The starting design was an 84-residue minibinder that laid two helices against a largely helical face of its target, a DinB-like domain-containing protein from Ktedonobacterales.

Target sequence: MTTVESSFEKVRPKMVAARIEFMGRLAKFSKAELAQLSTHEGYTPLRLAYHLYIADGLALDQMQRVQNEENPLLEDLAVEVPHLLETAEPPTSLDAVLGGLVARREEIFEYLKSLPEEAWARPFHTSEQEGCKFYQLVDALPQFDQEHAQQLVAIKAQKTE

Starting binder sequence: DDDNFDIIVKVFIKEAKELIEDVEKVLDKGKDDKGDERKKELLKLLKEVKDVLEDAIKGVDDEKLKKELKEMYDEMDEIVKKNQ

A model of the two together, with the target as the first chain:
């Protein structure tokens, strides 16, 4: 008998590992550094964590749209997250942001676990690409986490300038 | 400082346990044509997370949290060595 991983089982380790990497990079910042250091564009480590919180909420909404609509037009998280942040108050509490991150990721995992296997092939498109499938939407999340972890590395490295 | 760090370490421990469970499920399943490549991928992820935990352990002053992180590190290390 061949053992076959479900689509959720295939992606979950990547999502968990990428989030652990982000959290590990974040843990290296002191309280003073969290408040004072930023990317060239002005993104503090706290704001980067908040980006992931917003991204998880948007991603869950997009996942639900793919399941409830026929071939919906979706926008890339990298485009939508900055738009939402233009109207949001910057966070001031790392504790609150981290609690939100945990809660939203648990909500995503519960949702994904509930889906039948055929749901992972449901189509969507973007303004730039036709024929996208649900599993590709989910795969974008660990990439987003990894990109943010690398921004934390870049912030930490700037002290020599 | 220690409040923020405690929260981060607790998330580490939770997520590391989940990753170990995920990897063990796949390693316990039988092989097929693609099983060896998938196992190599998961072991690579464990190695990467193991390195993150090792760095975190160096920074932790709390002995209880350090012990928990080291237990996770040792478990990941054992899985990697056993399956290489």
């Amino acid at each position: 008998m061949t053992t076959v991983e479900s689509s959720f089982e295939k992606v979950r380790p990547k999502m968990v590992a990428a989030r652990i990497e982000f959290m590990g990079r974040l843990a290296k910042f002191s309280k003073a550094e969290l408040a004072q250091l930023s990317t060239h564009e002005g993104y503090t480590p706290l704001r980067l964590a908040y980006h992931l919180y917003i991204a998880d909420g948007l991603a869950l909404d997009q996942m639900q749209r793919v399941q409830n609509e026929e071939n919906p037009l979706l926008e890339d998280l990298a485009v939508e997250v900055p738009h939402l942040l233009e109207t949001a108050e910057p966070p001031t509490s790392l504790d609150a942001v981290l609690g939100g991150l945990v809660a939203r990721r648990e909500e995503i995992f519960e949702y994904l676990k509930s889906l039948p296997e055929e749901a992972w092939a449901r189509p969507f498109h973007t303004s730039e690409q036709e024929g996208c499938k649900f599993y590709q939407l989910v795969d974008a999340l660990p990439q987003f986490d990894q990109e943010h972890a690398q921004q934390l590395v870049a912030i930490k490295a700037q002290k020599t300038e | 400082d220690d409040d923020n760090f405690d929260i981060i370490v607790k998330v580490f421990i939770k997520e590391a346990k989940e990753l170990i469970e995920d990897v063990e499920k796949v390693l316990d399943k039988g092989k097929d044509d693609k099983g060896d490549e998938r196992k190599k991928e998961l072991l690579k992820l464990l190695k990467e997370v193991k390195d993150v935990l090792e760095d975190a352990i160096k920074g932790v002053d709390d002995e209880k949290l350090k012990k928990e992180l080291k237990e996770m590190y040792d478990e990941m290390d054992e899985i990697v060595k056993k399956n290489q």

In the binder's first helix, Ile8, Val11 and Phe12 gathered around target Met23, while Leu19 rested on target Pro13. From the second helix, Leu42, Leu45 and Val49 covered the target from Pro13 to Ile20. Salt bridges bordered this nonpolar strip, including those from binder Asp22 to target Arg12 and binder Arg38 to target Glu5. All structures and effects on binding described here were computed rather than measured. Each variant carried swaps in the binder and was compared with the reference, the best design up to that point.

The first variant, D33Y with R38F, was strongly disfavored by the calculation. Binder loop position 33 made no lasting contact with either side chain. Arg38, however, had paired with target Glu5 and hydrogen-bonded to the backbone of Glu9 and Lys10. Phenylalanine still touched Glu5 and Lys10 but could supply neither charge nor hydrogen bonds, the likely source of the loss.

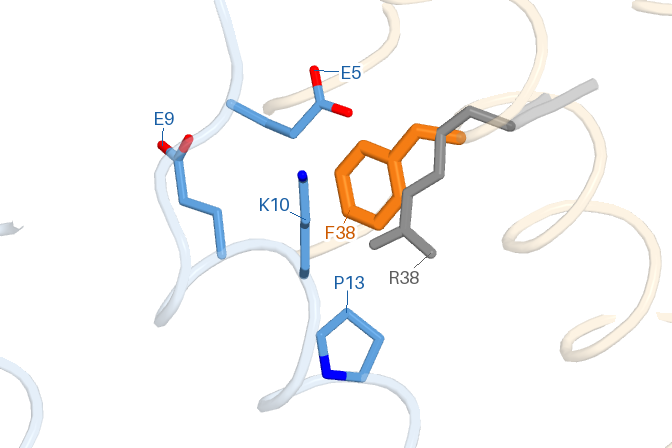
R38F beside target Glu5, Glu9, Lys10 and Pro13, with the old side chain in gray, the new in orange and target residues in blue. Only one of the repeated predictions is pictured each time, with dashes for its possible hydrogen bonds; some don't hold up in repeat predictions, and the text doesn't count them.

With F12Y and L19P, the modelled interface deteriorated sharply. Binder Phe12 had covered target Ile20, Met23, Gly24 and Ala27, and Leu19 had met Pro13, but the variant could not be placed reliably. Proline may have disrupted the first helix, or the tyrosine hydroxyl may have suited the nonpolar patch poorly.

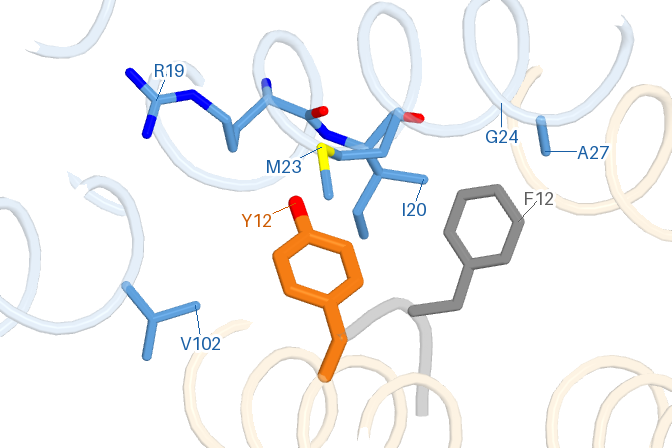
F12Y near target Ile20, Met23, Gly24 and Ala27, with the variant overlaid on the earlier design's pose.

D32I and R38Q came out behind in the prediction. Binder Asp32 had only grazed target Thr2, and isoleucine found no steady partner. Gln38 hydrogen-bonded to target Glu5, but the salt bridge and backbone bonds disappeared, suggesting that a neutral amide was an incomplete substitute for arginine.

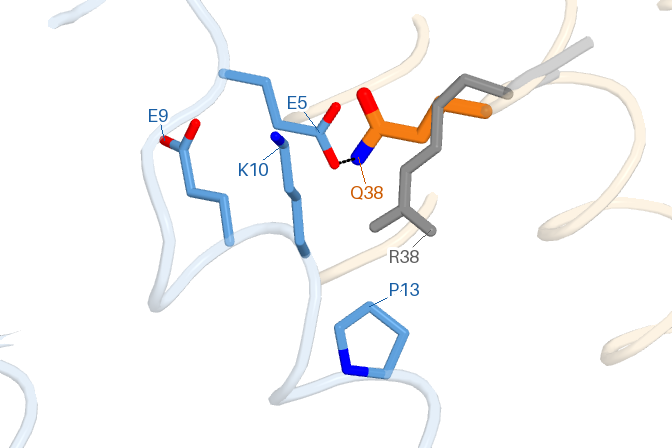
R38Q with target Glu5, Glu9, Lys10 and Pro13.

The variant combining E18V and R38D was predicted to bind more weakly. Valine at binder position 18 still touched target Arg12 but gave up the salt bridge to it. Asp38 put a negative charge beside target Glu5, replacing attraction with probable repulsion. Either swap could have been costly.

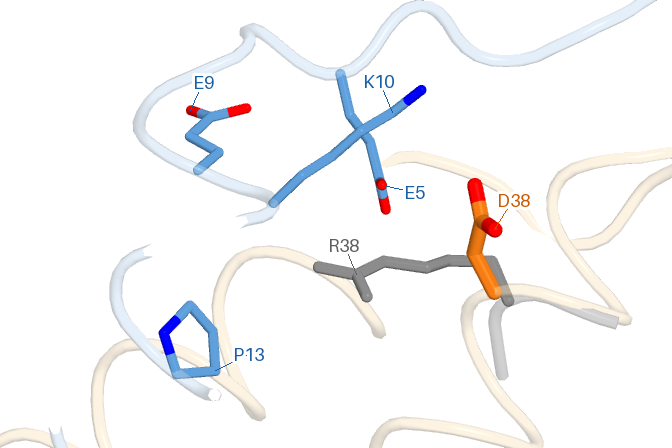
R38D with target Glu5, Glu9, Lys10 and Pro13.

L19K with D55V fell far behind in the prediction. No dependable binding arrangement emerged, so the explanation rests on the old contacts. Lysine brought a charge to where leucine had met the nonpolar ring of target Pro13, and valine removed the acid that had paired the binder's second helix with target Lys28.

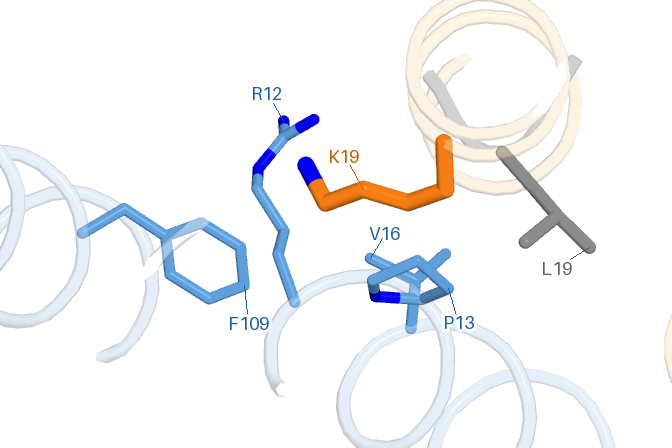
L19K near target Arg12, Pro13 and Val16, with the variant overlaid on the earlier design's pose.

With E15D and L19F, the modelled interface improved greatly, and this variant became the reference. Where binder Leu19 had reached only target Pro13, phenylalanine spread across Pro13, Val16 and Ala17. The shorter Asp15 kept contact with target Ile20 but left Arg19. Elsewhere, binder Val52 gained target Glu21, while Ile7 and Val11 lost some contacts. Fuller coverage of nonpolar surface by the ring is a plausible explanation, although neither swap was tested alone.

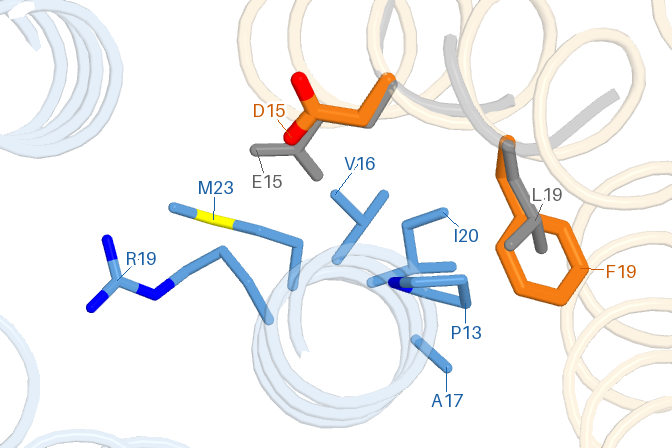
L19F and E15D with target Pro13, Val16, Ala17, Arg19, Ile20 and Met23.

The calculation disfavored K14N with R38K. Binder Asn14 lost the salt bridge that lysine had made with target Glu106. Lys38 retained a hydrogen bond to the backbone of target Lys10 but no longer engaged Glu5 or Glu9. Keeping the positive charge had not preserved arginine's network.

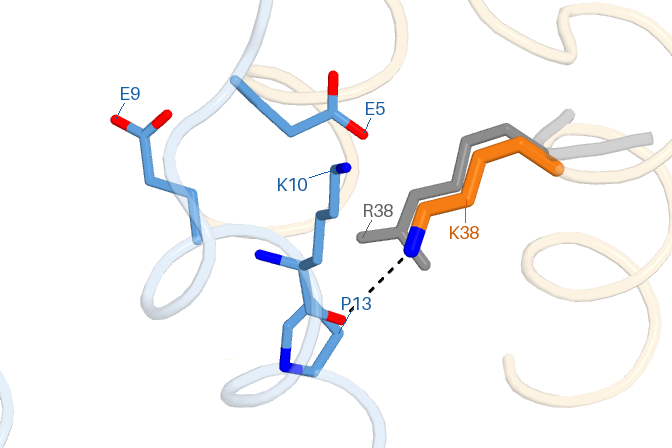
R38K with target Glu5, Glu9, Lys10 and Pro13.

D1L and K29S left predicted binding essentially unchanged. The binder's first residue lost its contact with target Lys31, and Ser29 merely brushed target Thr2 and Thr3, without lysine's salt bridge to Glu9. These peripheral contacts appeared dispensable here, and the reference stayed as it was.

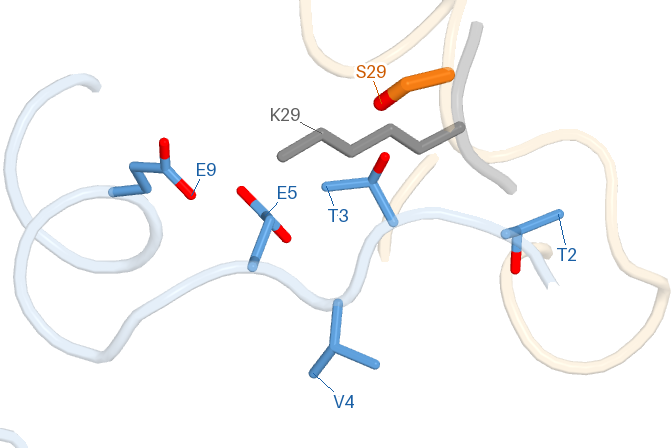
K29S with target Thr2, Thr3, Glu5 and Glu9.

D22E with R38K was predicted to bind much more weakly. The longer acid at binder position 22 kept its salt bridge to target Arg12, whereas Lys38 only touched target Glu5, without a salt bridge or backbone bonds. Contacts also shifted along both binder helices. Arginine's guanidinium group can donate hydrogen bonds over a wider span than lysine's amine, which may explain part of the loss, though D22E could also have contributed.

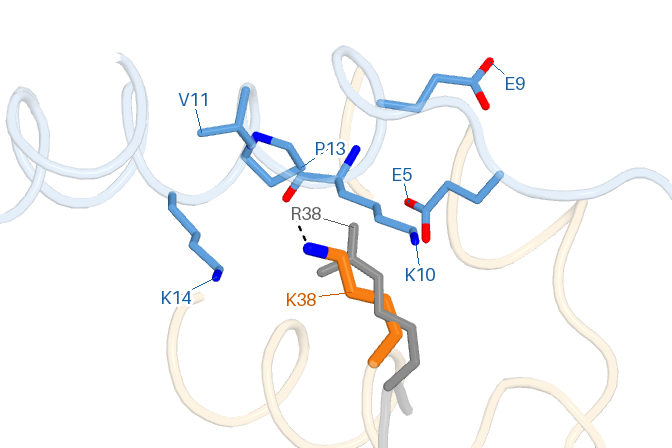
R38K with target Glu5, Glu9, Lys10, Pro13 and Lys14.

F12I and K29R came out ahead in the prediction and were carried into the new reference. Binder Ile12 touched only target Met23, giving up phenylalanine's contacts with Ile20 and Gly24. Arg29 kept the salt bridge to target Glu9 but left Thr3. Meanwhile, binder Val11 regained target Met23 and Lys14 reached Val102, although Glu18 now lay near the like charge of target Glu106. The smaller residue at position 12 may have let the helix settle differently, but the contacts give no clear explanation.

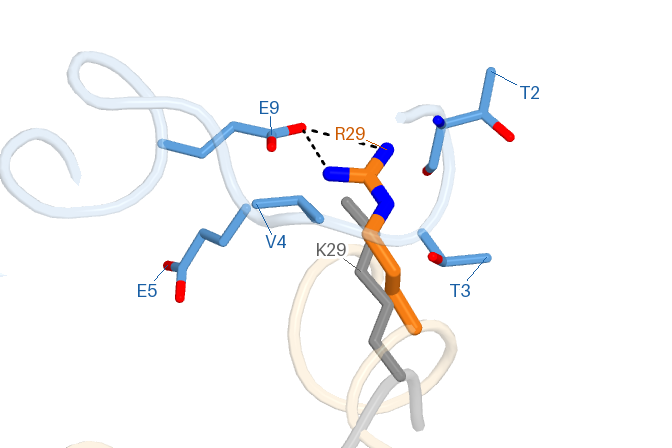
K29R with target Thr2, Thr3, Glu5 and Glu9.

After A16I and R29L, the modelled interface deteriorated. Binder Ile16 made firmer contact with target Ile20 than alanine had, but Val11 and Lys14 both lost target Val102. Leu29 could not form the salt bridge to target Glu9. Since that bridge had earlier been lost without evident cost, added bulk at position 16, or leucine's poor match to acidic surroundings, may have mattered more.

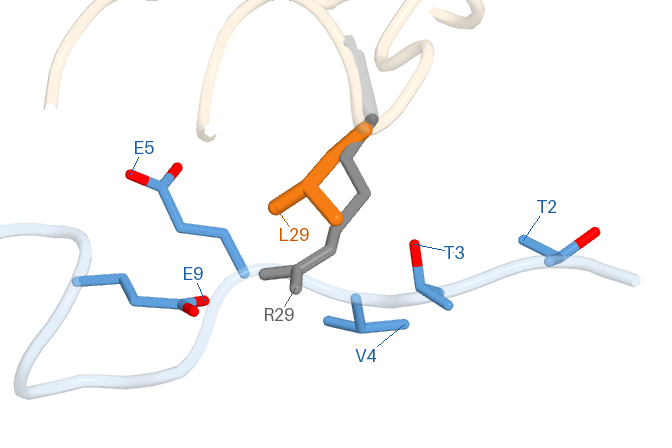
R29L with target Thr2, Thr3, Glu5 and Glu9.

I7A with F19Y was disfavored by the calculation. Binder Ile7 had rested against target Asp95, which alanine scarcely reached. Tyr19 kept target Pro13 and Val16 but lost Ala17. Its hydroxyl may have fitted this nonpolar site poorly, although the shortened side chain at position 7 could equally be responsible.

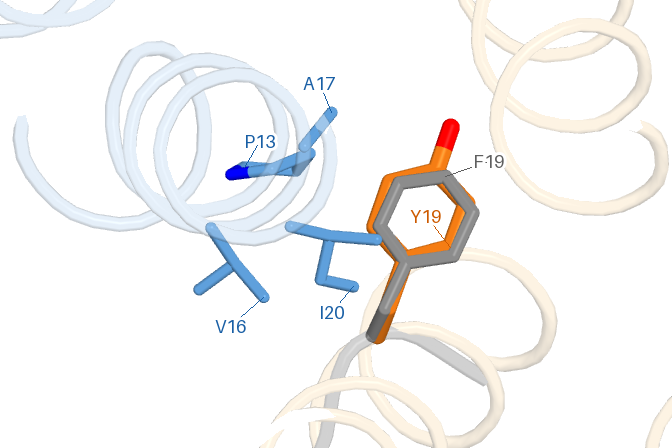
F19Y with target Pro13, Val16, Ala17 and Ile20.

The prediction was about level for N4S and L46A. Binder Asn4 had lain against target Leu34 and Leu94, while serine only skimmed them and nearby residues. Binder position 46 had no stable target contact before or after. Both sites seemed to tolerate smaller side chains, but neither swap was kept.

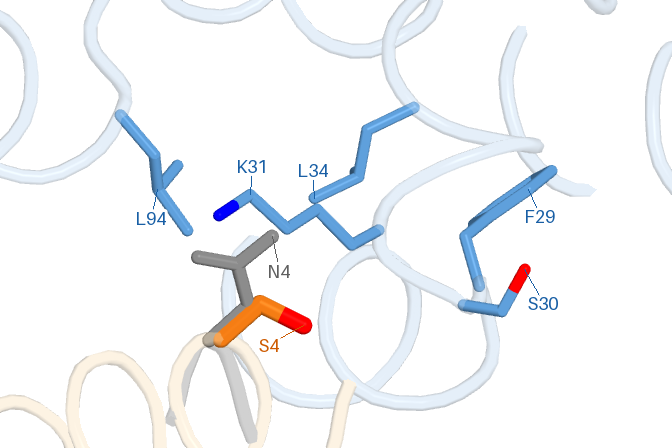
N4S with target Phe29, Ser30, Lys31, Leu34 and Leu94.

K10R with G35D made no appreciable difference to the calculation. Neither binder position engaged the target steadily in either form, consistent with that result. Binder Arg38 lost some close contact with target Glu5 but kept its polar bonds.

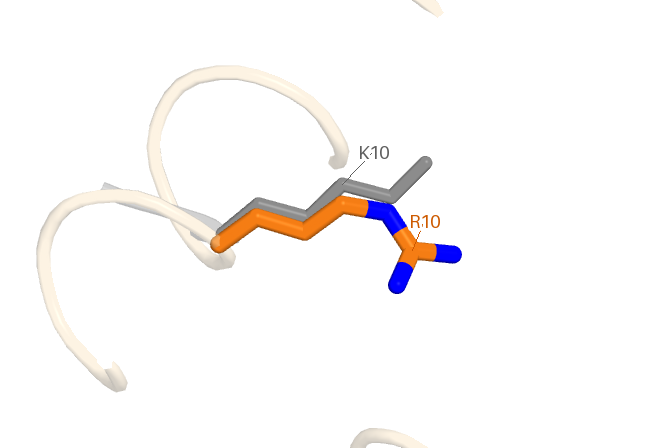
K10R, with no target residue close enough to be drawn.

The variant with R29K and K31R was predicted to bind about as tightly as the reference. Binder Lys29 preserved the salt bridge to target Glu9 and touched Glu5, while loop position 31 lost a faint contact with target Thr3. Lysine and arginine thus seemed interchangeable at position 29, hinting that the earlier gain owed more to F12I.

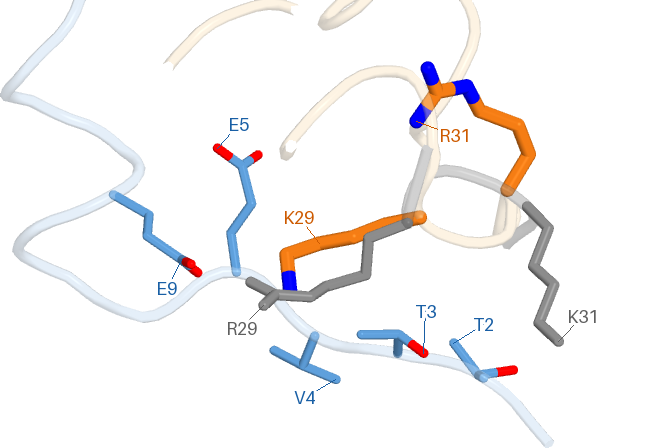
R29K and K31R with target Thr2, Thr3, Glu5 and Glu9.

With K14Y and D15W, the modelled interface neither improved nor deteriorated noticeably. Binder Tyr14 replaced the salt bridge to target Glu106 with a hydrogen bond. Trp15 extended beyond target Ile20 to Val16, Val102, Arg105, Glu106 and Phe109. The added contact may have been offset by the lost charge pair or by covering charged groups, and the reference was retained.

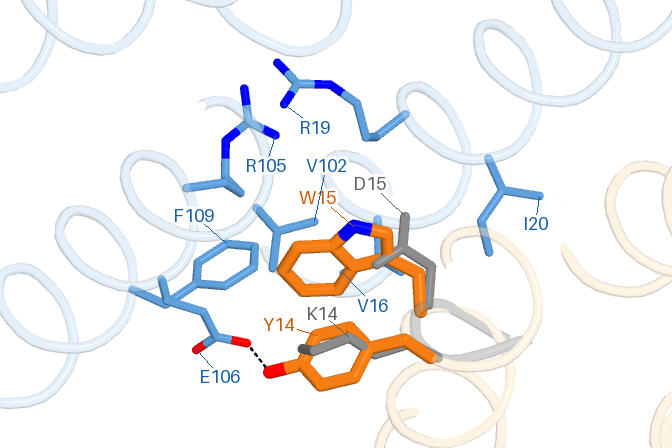
D15W and K14Y with target Val16, Ile20, Val102, Arg105, Glu106 and Phe109.

I7H with I8Y came out behind in the prediction. Binder His7 added a hydrogen bond to target Asp95 and contact with Leu98. Tyr8 also reached Leu98 but lost Met23, while binder Asn4 lost target Leu34 and Val11 lost Leu98. The rings may have displaced neighbors that fitted better around the compact isoleucines.

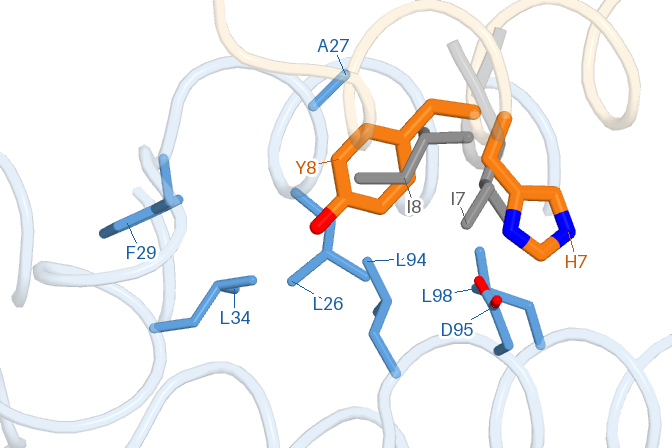
I8Y and I7H with target Leu26, Ala27, Leu34, Leu94, Asp95 and Leu98.

The best design overall therefore carried F12I, E15D, L19F and K29R. It was predicted to bind much more tightly than the starting design, with a confidently modelled interface.

Final binder sequence: DDDNFDIIVKVIIKDAKEFIEDVEKVLDRGKDDKGDERKKELLKLLKEVKDVLEDAIKGVDDEKLKKELKEMYDEMDEIVKKNQ

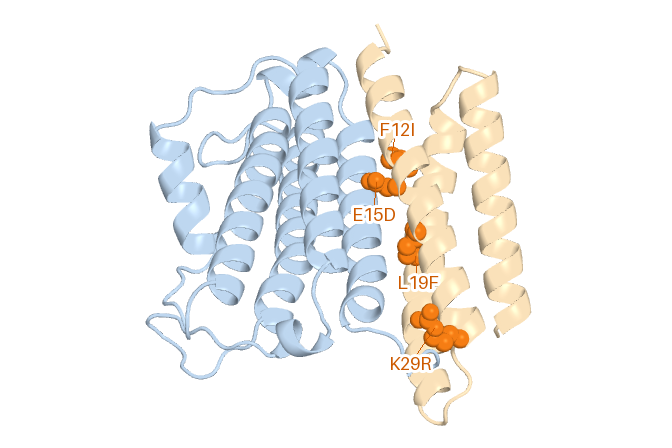
The final complex, with the target in pale blue, the binder in pale orange and side chains that differ from the start as orange spheres.

For this target, the predictions favor a nonpolar strip bordered by complementary charges, although paired swaps leave individual contributions uncertain. The preferred binder had phenylalanine at position 19 over target Pro13, Val16 and Ala17, accompanied by Asp15, and compact aliphatic residues at 8, 11 and 12 around target Met23. Its Leu42, Leu45, Val49 and Val52 continued the strip but were never varied. At binder position 38, the predictions favor arginine, which engaged both target Glu5 and the nearby backbone; every variant replacing it fell behind, even with lysine. Acids at binder positions 18, 22 and 55, facing target Arg12 and Lys28, appear worth retaining, while positions 4 and 29 were more forgiving. The calculations argue against proline, lysine or tyrosine at 19, extra bulk at 16, and rings at 7 and 8 together, and they did not reward added contact for its own sake.